The target is lysozyme, with the sequence MIDIEQLKADLRRDEGTRAKPYRDTVGKLTIGVGRNLDDVGLVPGEIELLLSNDTHTVVAALNQHCPWWVELPEPQGRALANMCFNLGVTRLLGFKKMLAALEARQFHTAADEALDSKWARQVKGRATRIAALYRTT

The starting minibinder has the sequence DEREEERRRARRNFLQSFRAVVALMKKRGFPDSVIRKAAKESRRLFYRALREEERLGDPYFPKQFALAGVRMYRLAKRLQERLR

A model of the two together, with the target as the first chain:
Amino acid sequence: MIDIEQLKADLRRDEGTRAKPYRDTVGKLTIGVGRNLDDVGLVPGEIELLLSNDTHTVVAALNQHCPWWVELPEPQGRALANMCFNLGVTRLLGFKKMLAALEARQFHTAADEALDSKWARQVKGRATRIAALYRTT
Amino acid sequence: DEREEERRRARRNFLQSFRAVVALMKKRGFPDSVIRKAAKESRRLFYRALREEERLGDPYFPKQFALAGVRMYRLAKRLQERLR
């Protein structure tokens, strides 16, 4: 039986470790420790790990920048988190009227402000679903 | 290295998130004793979970950072309700 930990160490040395995608010597999109994204991609467990990390990154960002969000009803909190996931926290913070309305629990106003945006025109159905969540009673 | 920088950034983000939720609780009029008890317990659980993740080889997962603030608020809310 091979020494798996030594093999991992050898592979980290020989392949390198890259957090950003790069093209290998034959032009294949690659990341991490030699992971070929074009031909191998990600398996379901890896996808779920990334989703968990990215979802919880959104929660942490909202705790930091919009701490009042922890007091929102579940549908409105989930809508805000979805929107933050899509936009990133920096662009979300530009929705000042929407965020003020959410903090004041003016949920129909928040939905209107979300829909009155370039973002809503770009994502279309997603914005409709998020606005519906804001309006949930 | 990039991994160590991510660890430092994650810990800084935890502290910022944690302080923001503490500030919210103060603004909402939670008694200081309730805030201190909730913060102490949430911090204990966070560092316990972080040490376990370090022992298993990857403490970068943001789940524990995200949950610490939410758990603190929920615990403070429950403690305040029991004082009534």

All structures are computed rather than measured, as is every judgement of whether a mutation strengthens, weakens or maintains binding.

The first candidate carries G69P, in binder helix 3, where the glycine only grazes target N63. It comes out ahead in the prediction and becomes the incumbent. The proline makes the same marginal contact, so the interface offers no explanation. Proline often disrupts helices, but replacing a flexible glycine with a rigid ring may here favor a backbone shape that suits the target.

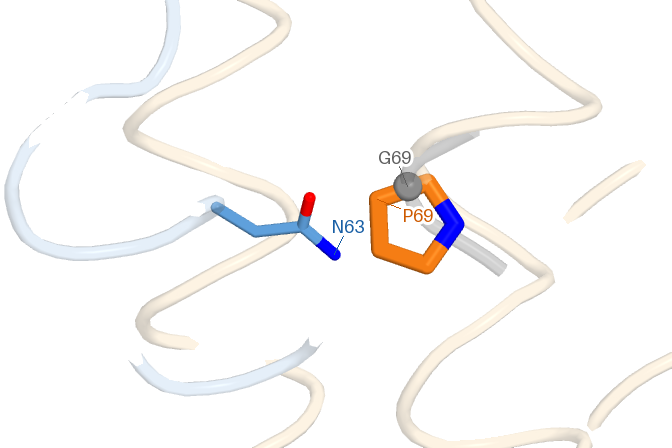
G69P beside target N63, with the old side chain in gray, the new one in orange and target residues in blue. Here and below, any dashes link polar atoms that lie close in one sampled model; the text goes by what most predictions agree on, which may be fewer bonds.

Next comes S17M+A66Y+L67V. In helix 1, S17 hydrogen-bonds to the backbone of target A60. In helix 3, A66 rests against target H56 and V59, with a backbone hydrogen bond to target N63, and L67 also meets that histidine. The candidate is a far poorer predicted binder and is discarded. M17 trades the hydrogen bond for packing against target A60 and N63. Y66 keeps its backbone bond but now leans on target A60, while V67 loses touch with lysozyme. Crowding by the larger side chains is plausible, although the three effects cannot be separated.

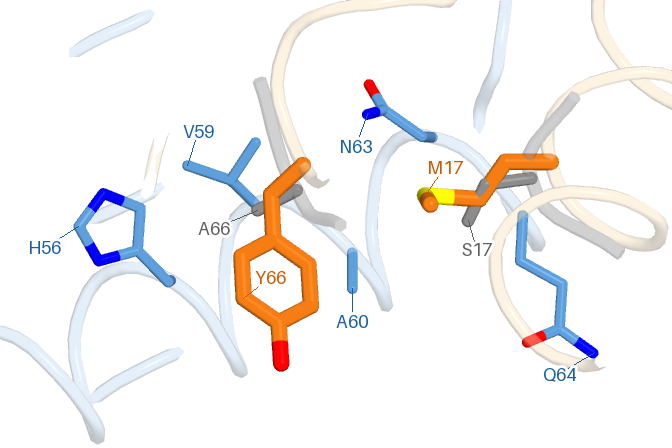
A66Y and S17M with target H56, V59, A60, N63 and Q64.

K27N replaces a helix 1 lysine that only brushes target E103. The prediction is essentially unchanged, and the incumbent stays. The shorter, neutral asparagine makes no lasting contact with lysozyme, which suggests that this peripheral pairing of charges contributes little.

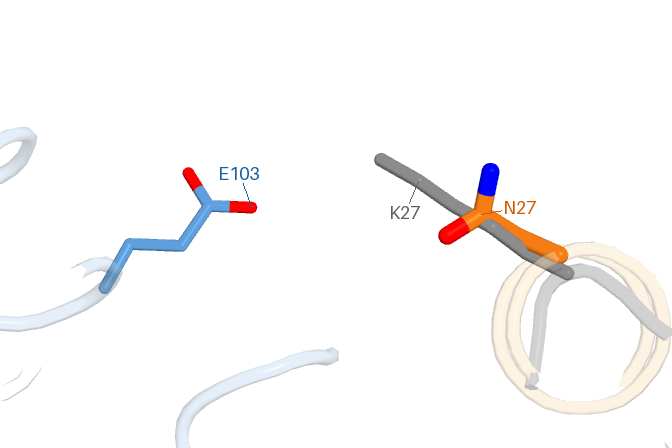
K27N and target E103.

L24F alters a helix 1 leucine that lies against target P67, W68 and E71. This candidate comes out level with the incumbent in the prediction and is not adopted. The phenylalanine keeps those partners and also reaches target V70, while binder V21 settles against target N63. The patch seems to accommodate an aromatic ring without rewarding the extra surface.

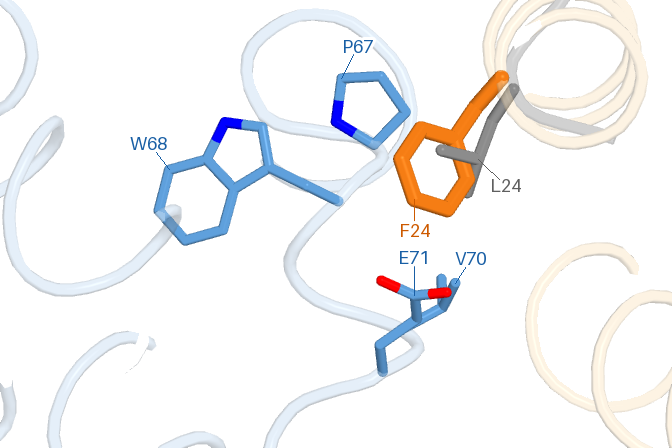
L24F with target P67, W68, V70 and E71.

L67V+V70L+Y73R changes three residues along helix 3. Binder L67 contacts target H56, and binder V70 lightly touches target V59, N63 and V70. Binder Y73 lies against target V70 and E71 and hydrogen-bonds to the glutamate. The combination falls far behind in the prediction and is dropped. No reliable binding arrangement emerges, so the new contacts cannot be described. Arginine could in principle pair with the glutamate, but losing the tyrosine ring while reshaping two hydrophobic neighbors may remove too much of the fit.

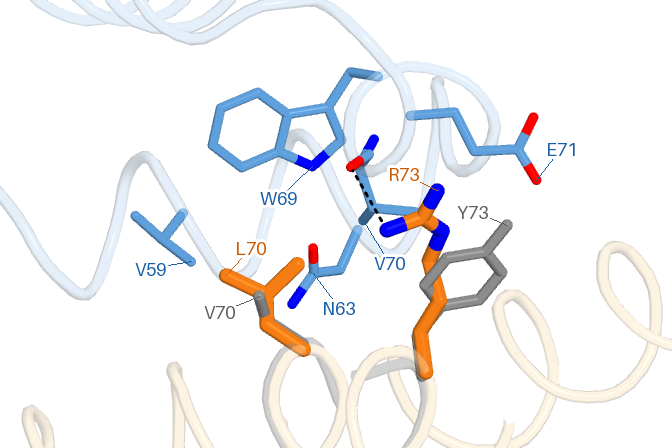
Y73R and V70L with target V59, N63, W69, V70 and E71.

In V21I+F61L+K63P, the helix 1 valine has only glancing contact with target N63 and P67, the loop phenylalanine has no persistent partner on lysozyme, and the lysine at the start of helix 3 rests on target H56. The result is a better predicted binder, and all three mutations join G69P in the new incumbent. I21 sits against target N63, L61 stays clear of the target, and P63 retains the histidine contact. Elsewhere, binder N13 gains a hydrogen bond to target Q64 and binder F65 meets target H56. Isoleucine may fill a small gap, and proline suits the first turn of a helix, but no single mutation can be credited.

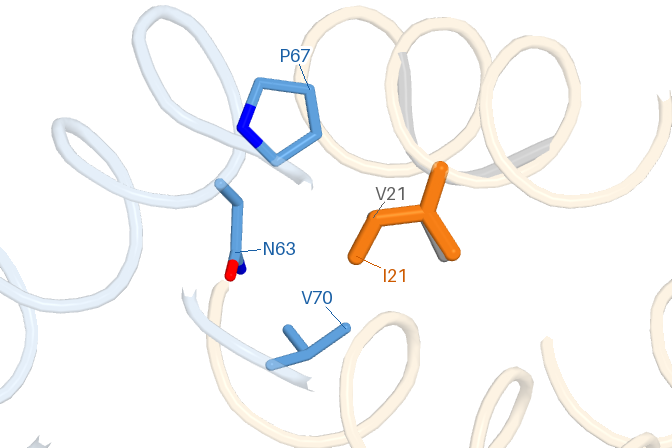
V21I with target N63, P67 and V70.

A66M lengthens the helix 3 alanine, which in this incumbent nestles among target H56, V59 and A60 and bonds through its backbone to target N63. The mutation is expected to hurt and is not kept. Methionine preserves the backbone bond but no longer contacts target V59. Binder L67 picks up that valine, binder I21 moves from target N63 to P67 and V70, and binder N13 and A20 both lose target Q64. The longer side chain probably displaces helices that alanine allows to sit close.

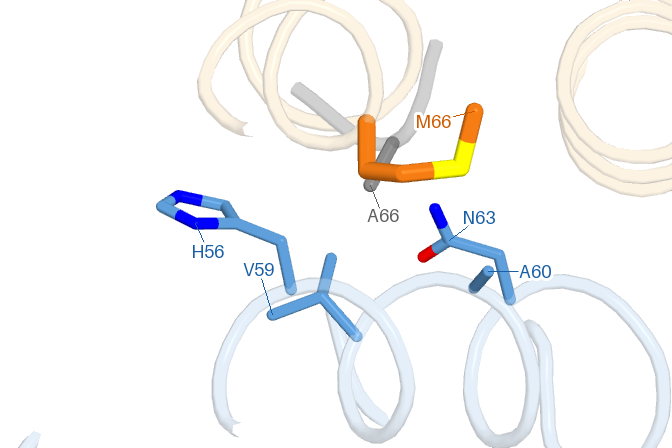
A66M with target H56, V59, A60 and N63.

Q16K+P62D+A66M combines that substitution of the closely enclosed alanine with changes at Q16, which lies against target Q64 from helix 1, and P62, a loop residue with no regular target contact. It is a much poorer predicted binder, so the incumbent stands. K16 still meets target Q64, D62 skims target H56, and M66 keeps the alanine's partners. However, binder F65 and L67 both lose target H56, F65 also loses target A60, and binder P63 reaches target S52. The deficit exceeds that of A66M alone, suggesting a further cost from one or both new charges or from losing the rigid proline.

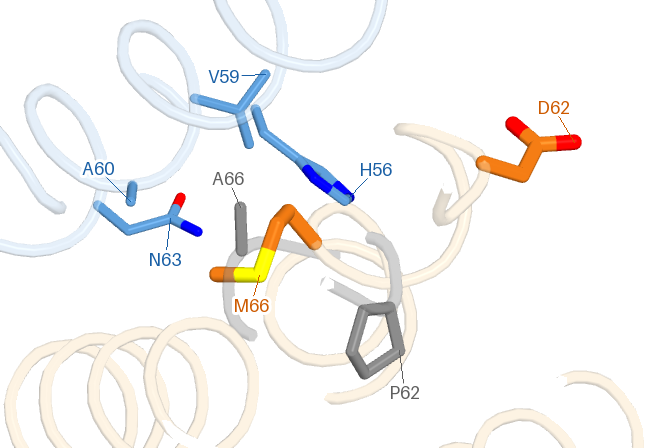
A66M and P62D with target H56, V59, A60 and N63.

N13D puts a carboxylate in place of the helix 1 amide that hydrogen-bonds to target Q64. It comes out behind in the prediction and is set aside. The aspartate lies against target A60 without that bond, and binder F65 loses target H56 and A60. The two side chains are nearly the same size, so the likely cause is the added charge or the loss of a hydrogen-bond donor.

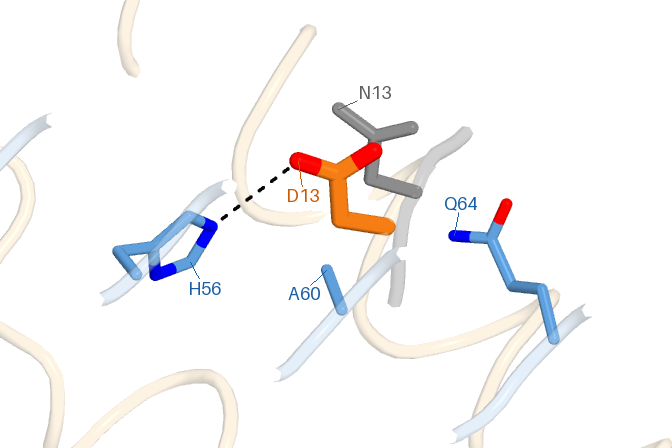
N13D with target H56, A60 and Q64.

E2P changes a glutamate at the beginning of helix 1 that has only a faint contact with target T17. The mutation is expected neither to help nor to hurt, and is not carried forward. Proline has no consistent contact with lysozyme. This end of the binder appears to matter little to the interface, and the start of a helix readily tolerates proline.

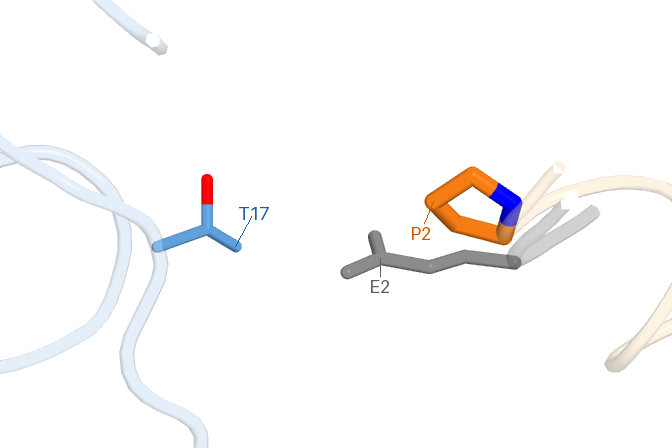
E2P and target T17.

L24F is now tried on the current incumbent, whose leucine still rests against target P67, W68 and E71. This time it yields a poorer predicted binder, and the leucine is retained. The ring again adds target V70, and binder I21 gains target P67. Yet binder N13 loses its bond to target Q64, binder A20 leaves target P67, and binder P63 leaves target H56. Since the same mutation was neutral before V21I+F61L+K63P, the revised interface may have less room for extra bulk.

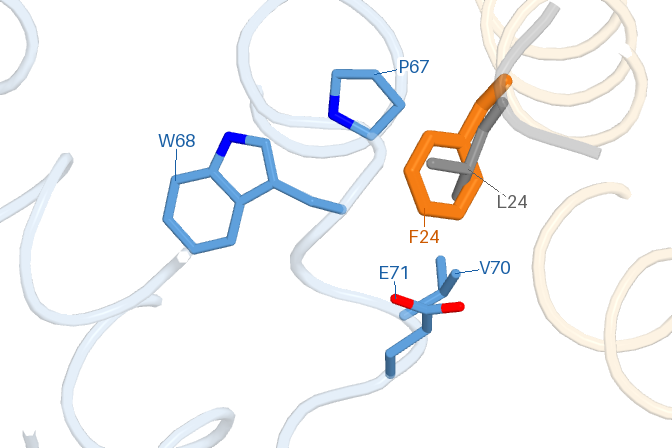
L24F in the later background, with target P67, W68, V70 and E71.

N13D+P62D+A66M alters the asparagine bonded to target Q64, the loop proline that stays off the target, and the alanine set among target H56, V59 and A60. Together they are expected to hurt, and none is kept. D13 hydrogen-bonds to target H56 and touches A60, D62 grazes target S52 and H56, and M66 holds the alanine's contacts. Binder L61 gains target H56 and binder P63 gains target S52 and T55, whereas binder F65 loses target A60 and binder L67 loses target H56. The new contacts around the histidine apparently do not repay the ones given up.

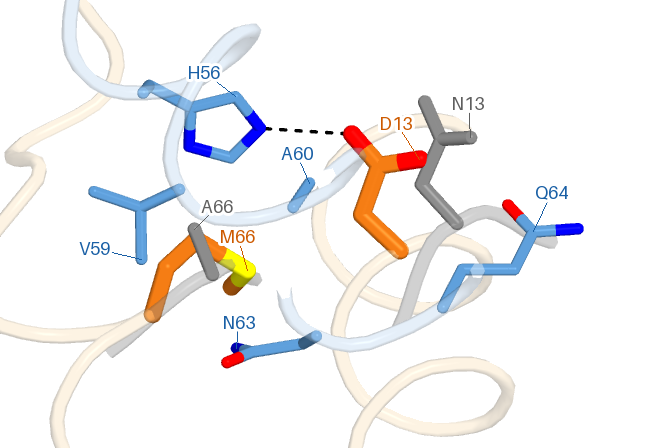
A66M and N13D with target H56, V59, A60, N63 and Q64.

With N13D+Q16K+A66M, two helix 1 amides that engage target Q64 change along with the alanine facing target H56, V59 and A60. The prediction puts this candidate far behind, and the incumbent remains. K16 stays against target Q64, but D13 contacts target A60 instead. M66 retains only target H56 and loses the backbone bond to target N63. Binder I21 shifts from target N63 to P67, and binder F65 loses target A60. Both helices seem to be unseated. Q16K features in this and the earlier large loss with A66M, making it a suspect, although it is not tested alone.

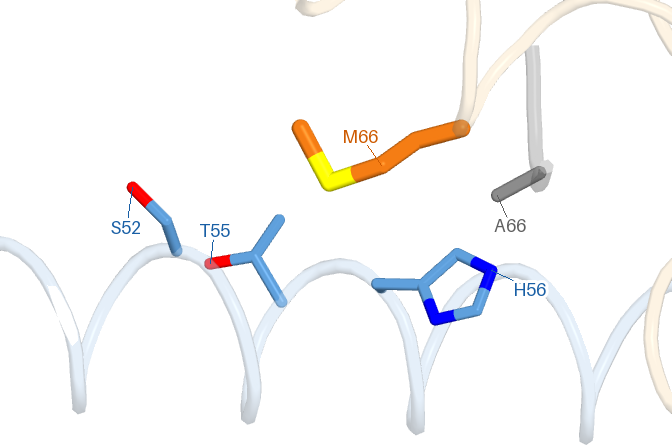
A66M with target S52, T55 and H56, the old binder being overlaid on the new pose.

R11I+P62D+A66M pairs the same change to the tightly fitted alanine with mutations at R11 in helix 1 and P62 in the loop, neither of which normally touches lysozyme. The set is expected to hurt greatly and is rejected. I11 and D62 also stay off the target, while M66 again keeps only target H56 and forfeits the backbone bond. Binder N13 moves from target Q64 to A60, binder A20 loses target P67, and binder F65 loses target H56. New contacts from binder I21 and L67 to target V70 and V59, respectively, do not compensate. Methionine probably distorts the fit, but the contacts leave unclear what the other two mutations add.

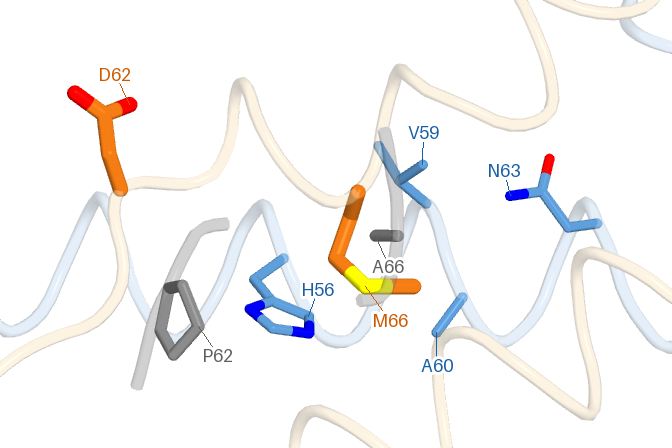
A66M and P62D, from the candidate with R11I, beside target H56, V59, A60 and N63.

V70Q replaces the binder's helix 3 valine, which sits against the target's own V70. The candidate is a far poorer predicted binder and goes no further. Glutamine touches both target W69 and V70, while the bond from binder N13 to target Q64 disappears. A polar amide may be costly to bury against this hydrophobic patch. Size could matter too, since leucine here was also part of a strongly disfavored candidate.

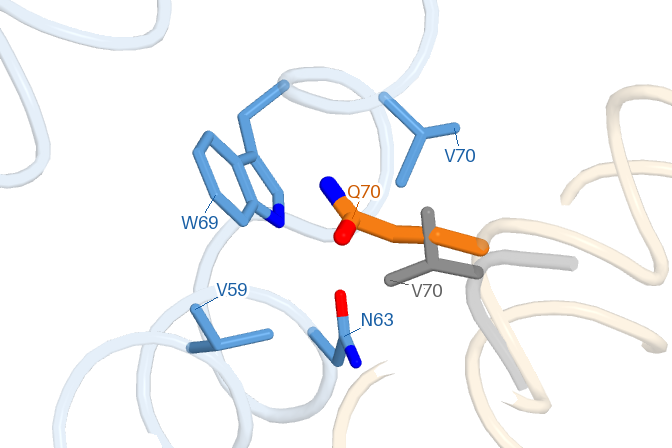
Binder V70Q with target V59, N63, W69 and V70.

L67M swaps the helix 3 leucine that contacts target H56 for an unbranched side chain. It comes out behind in the prediction, so leucine stays. Methionine meets target V59 instead, binder F65 loses target H56 and A60, and binder N13 loses its bond to target Q64. Leucine's particular shape seems to matter beyond its hydrophobicity, consistent with the loss of contact seen for valine in S17M+A66Y+L67V.

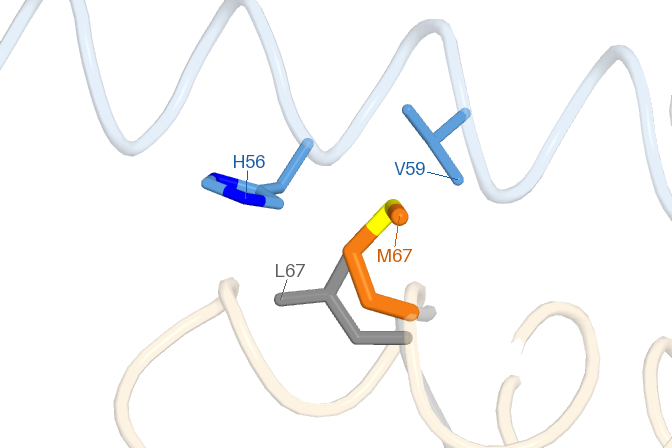
L67M with target H56 and V59.

A66L places a branched side chain where alanine contacts target H56, V59 and A60 and forms its backbone bond to target N63. The mutation is expected to hurt severely and is not adopted. Leucine makes only marginal contact with target H56, V59 and N63, and the bond is gone. Binder L67 gains target V59, but binder N13 and A20 lose target Q64 and binder F65 loses target H56. As with methionine and tyrosine, the likeliest reading is that this site has too little room for a large side chain.

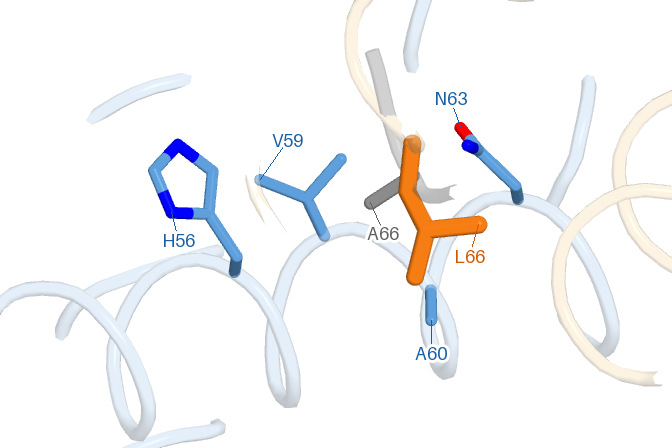
A66L with target H56, V59, A60 and N63.

The best design overall is the incumbent carrying V21I+F61L+K63P+G69P, a far better predicted binder than the starting design, with a confidently modelled interface. Its sequence is DEREEERRRARRNFLQSFRAIVALMKKRGFPDSVIRKAAKESRRLFYRALREEERLGDPYLPPQFALAPVRMYRLAKRLQERLR

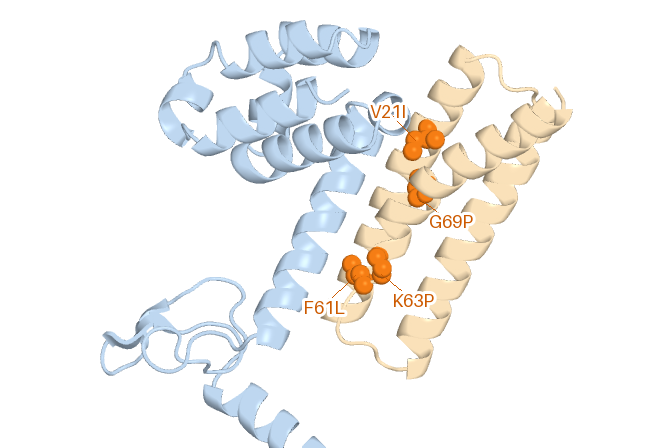
The final complex, with lysozyme in pale blue, the binder in pale orange and the side chains that differ from the start as orange spheres.

The predictions favor a binder that lays two helices closely against this helical face of lysozyme. On binder helix 3, they favor a small alanine at 66, fitted to target H56, V59 and A60 with its backbone bonded to target N63. Binder P63, F65 and L67 gather around the target histidine, and proline is preferred to glycine at binder position 69. Binder V70 supplies a compact hydrophobic partner for target V70, and binder Y73 combines ring packing with a hydrogen bond to target E71.

On binder helix 1, the favored design presents the neutral amides N13 and Q16 to target Q64, S17 and I21 to target N63, and A20 and L24 to the patch around target P67. Binder R28 forms a salt bridge with target E71, though its contribution is untested. Binder positions 2 and 27 appear tolerant of change. The predictions argue against bulk at binder position 66, aspartate at 13, methionine at 67, glutamine at 70 and, depending on the background, phenylalanine at 24. Additional contacts offer little when they disturb those already made around target H56, N63 and Q64.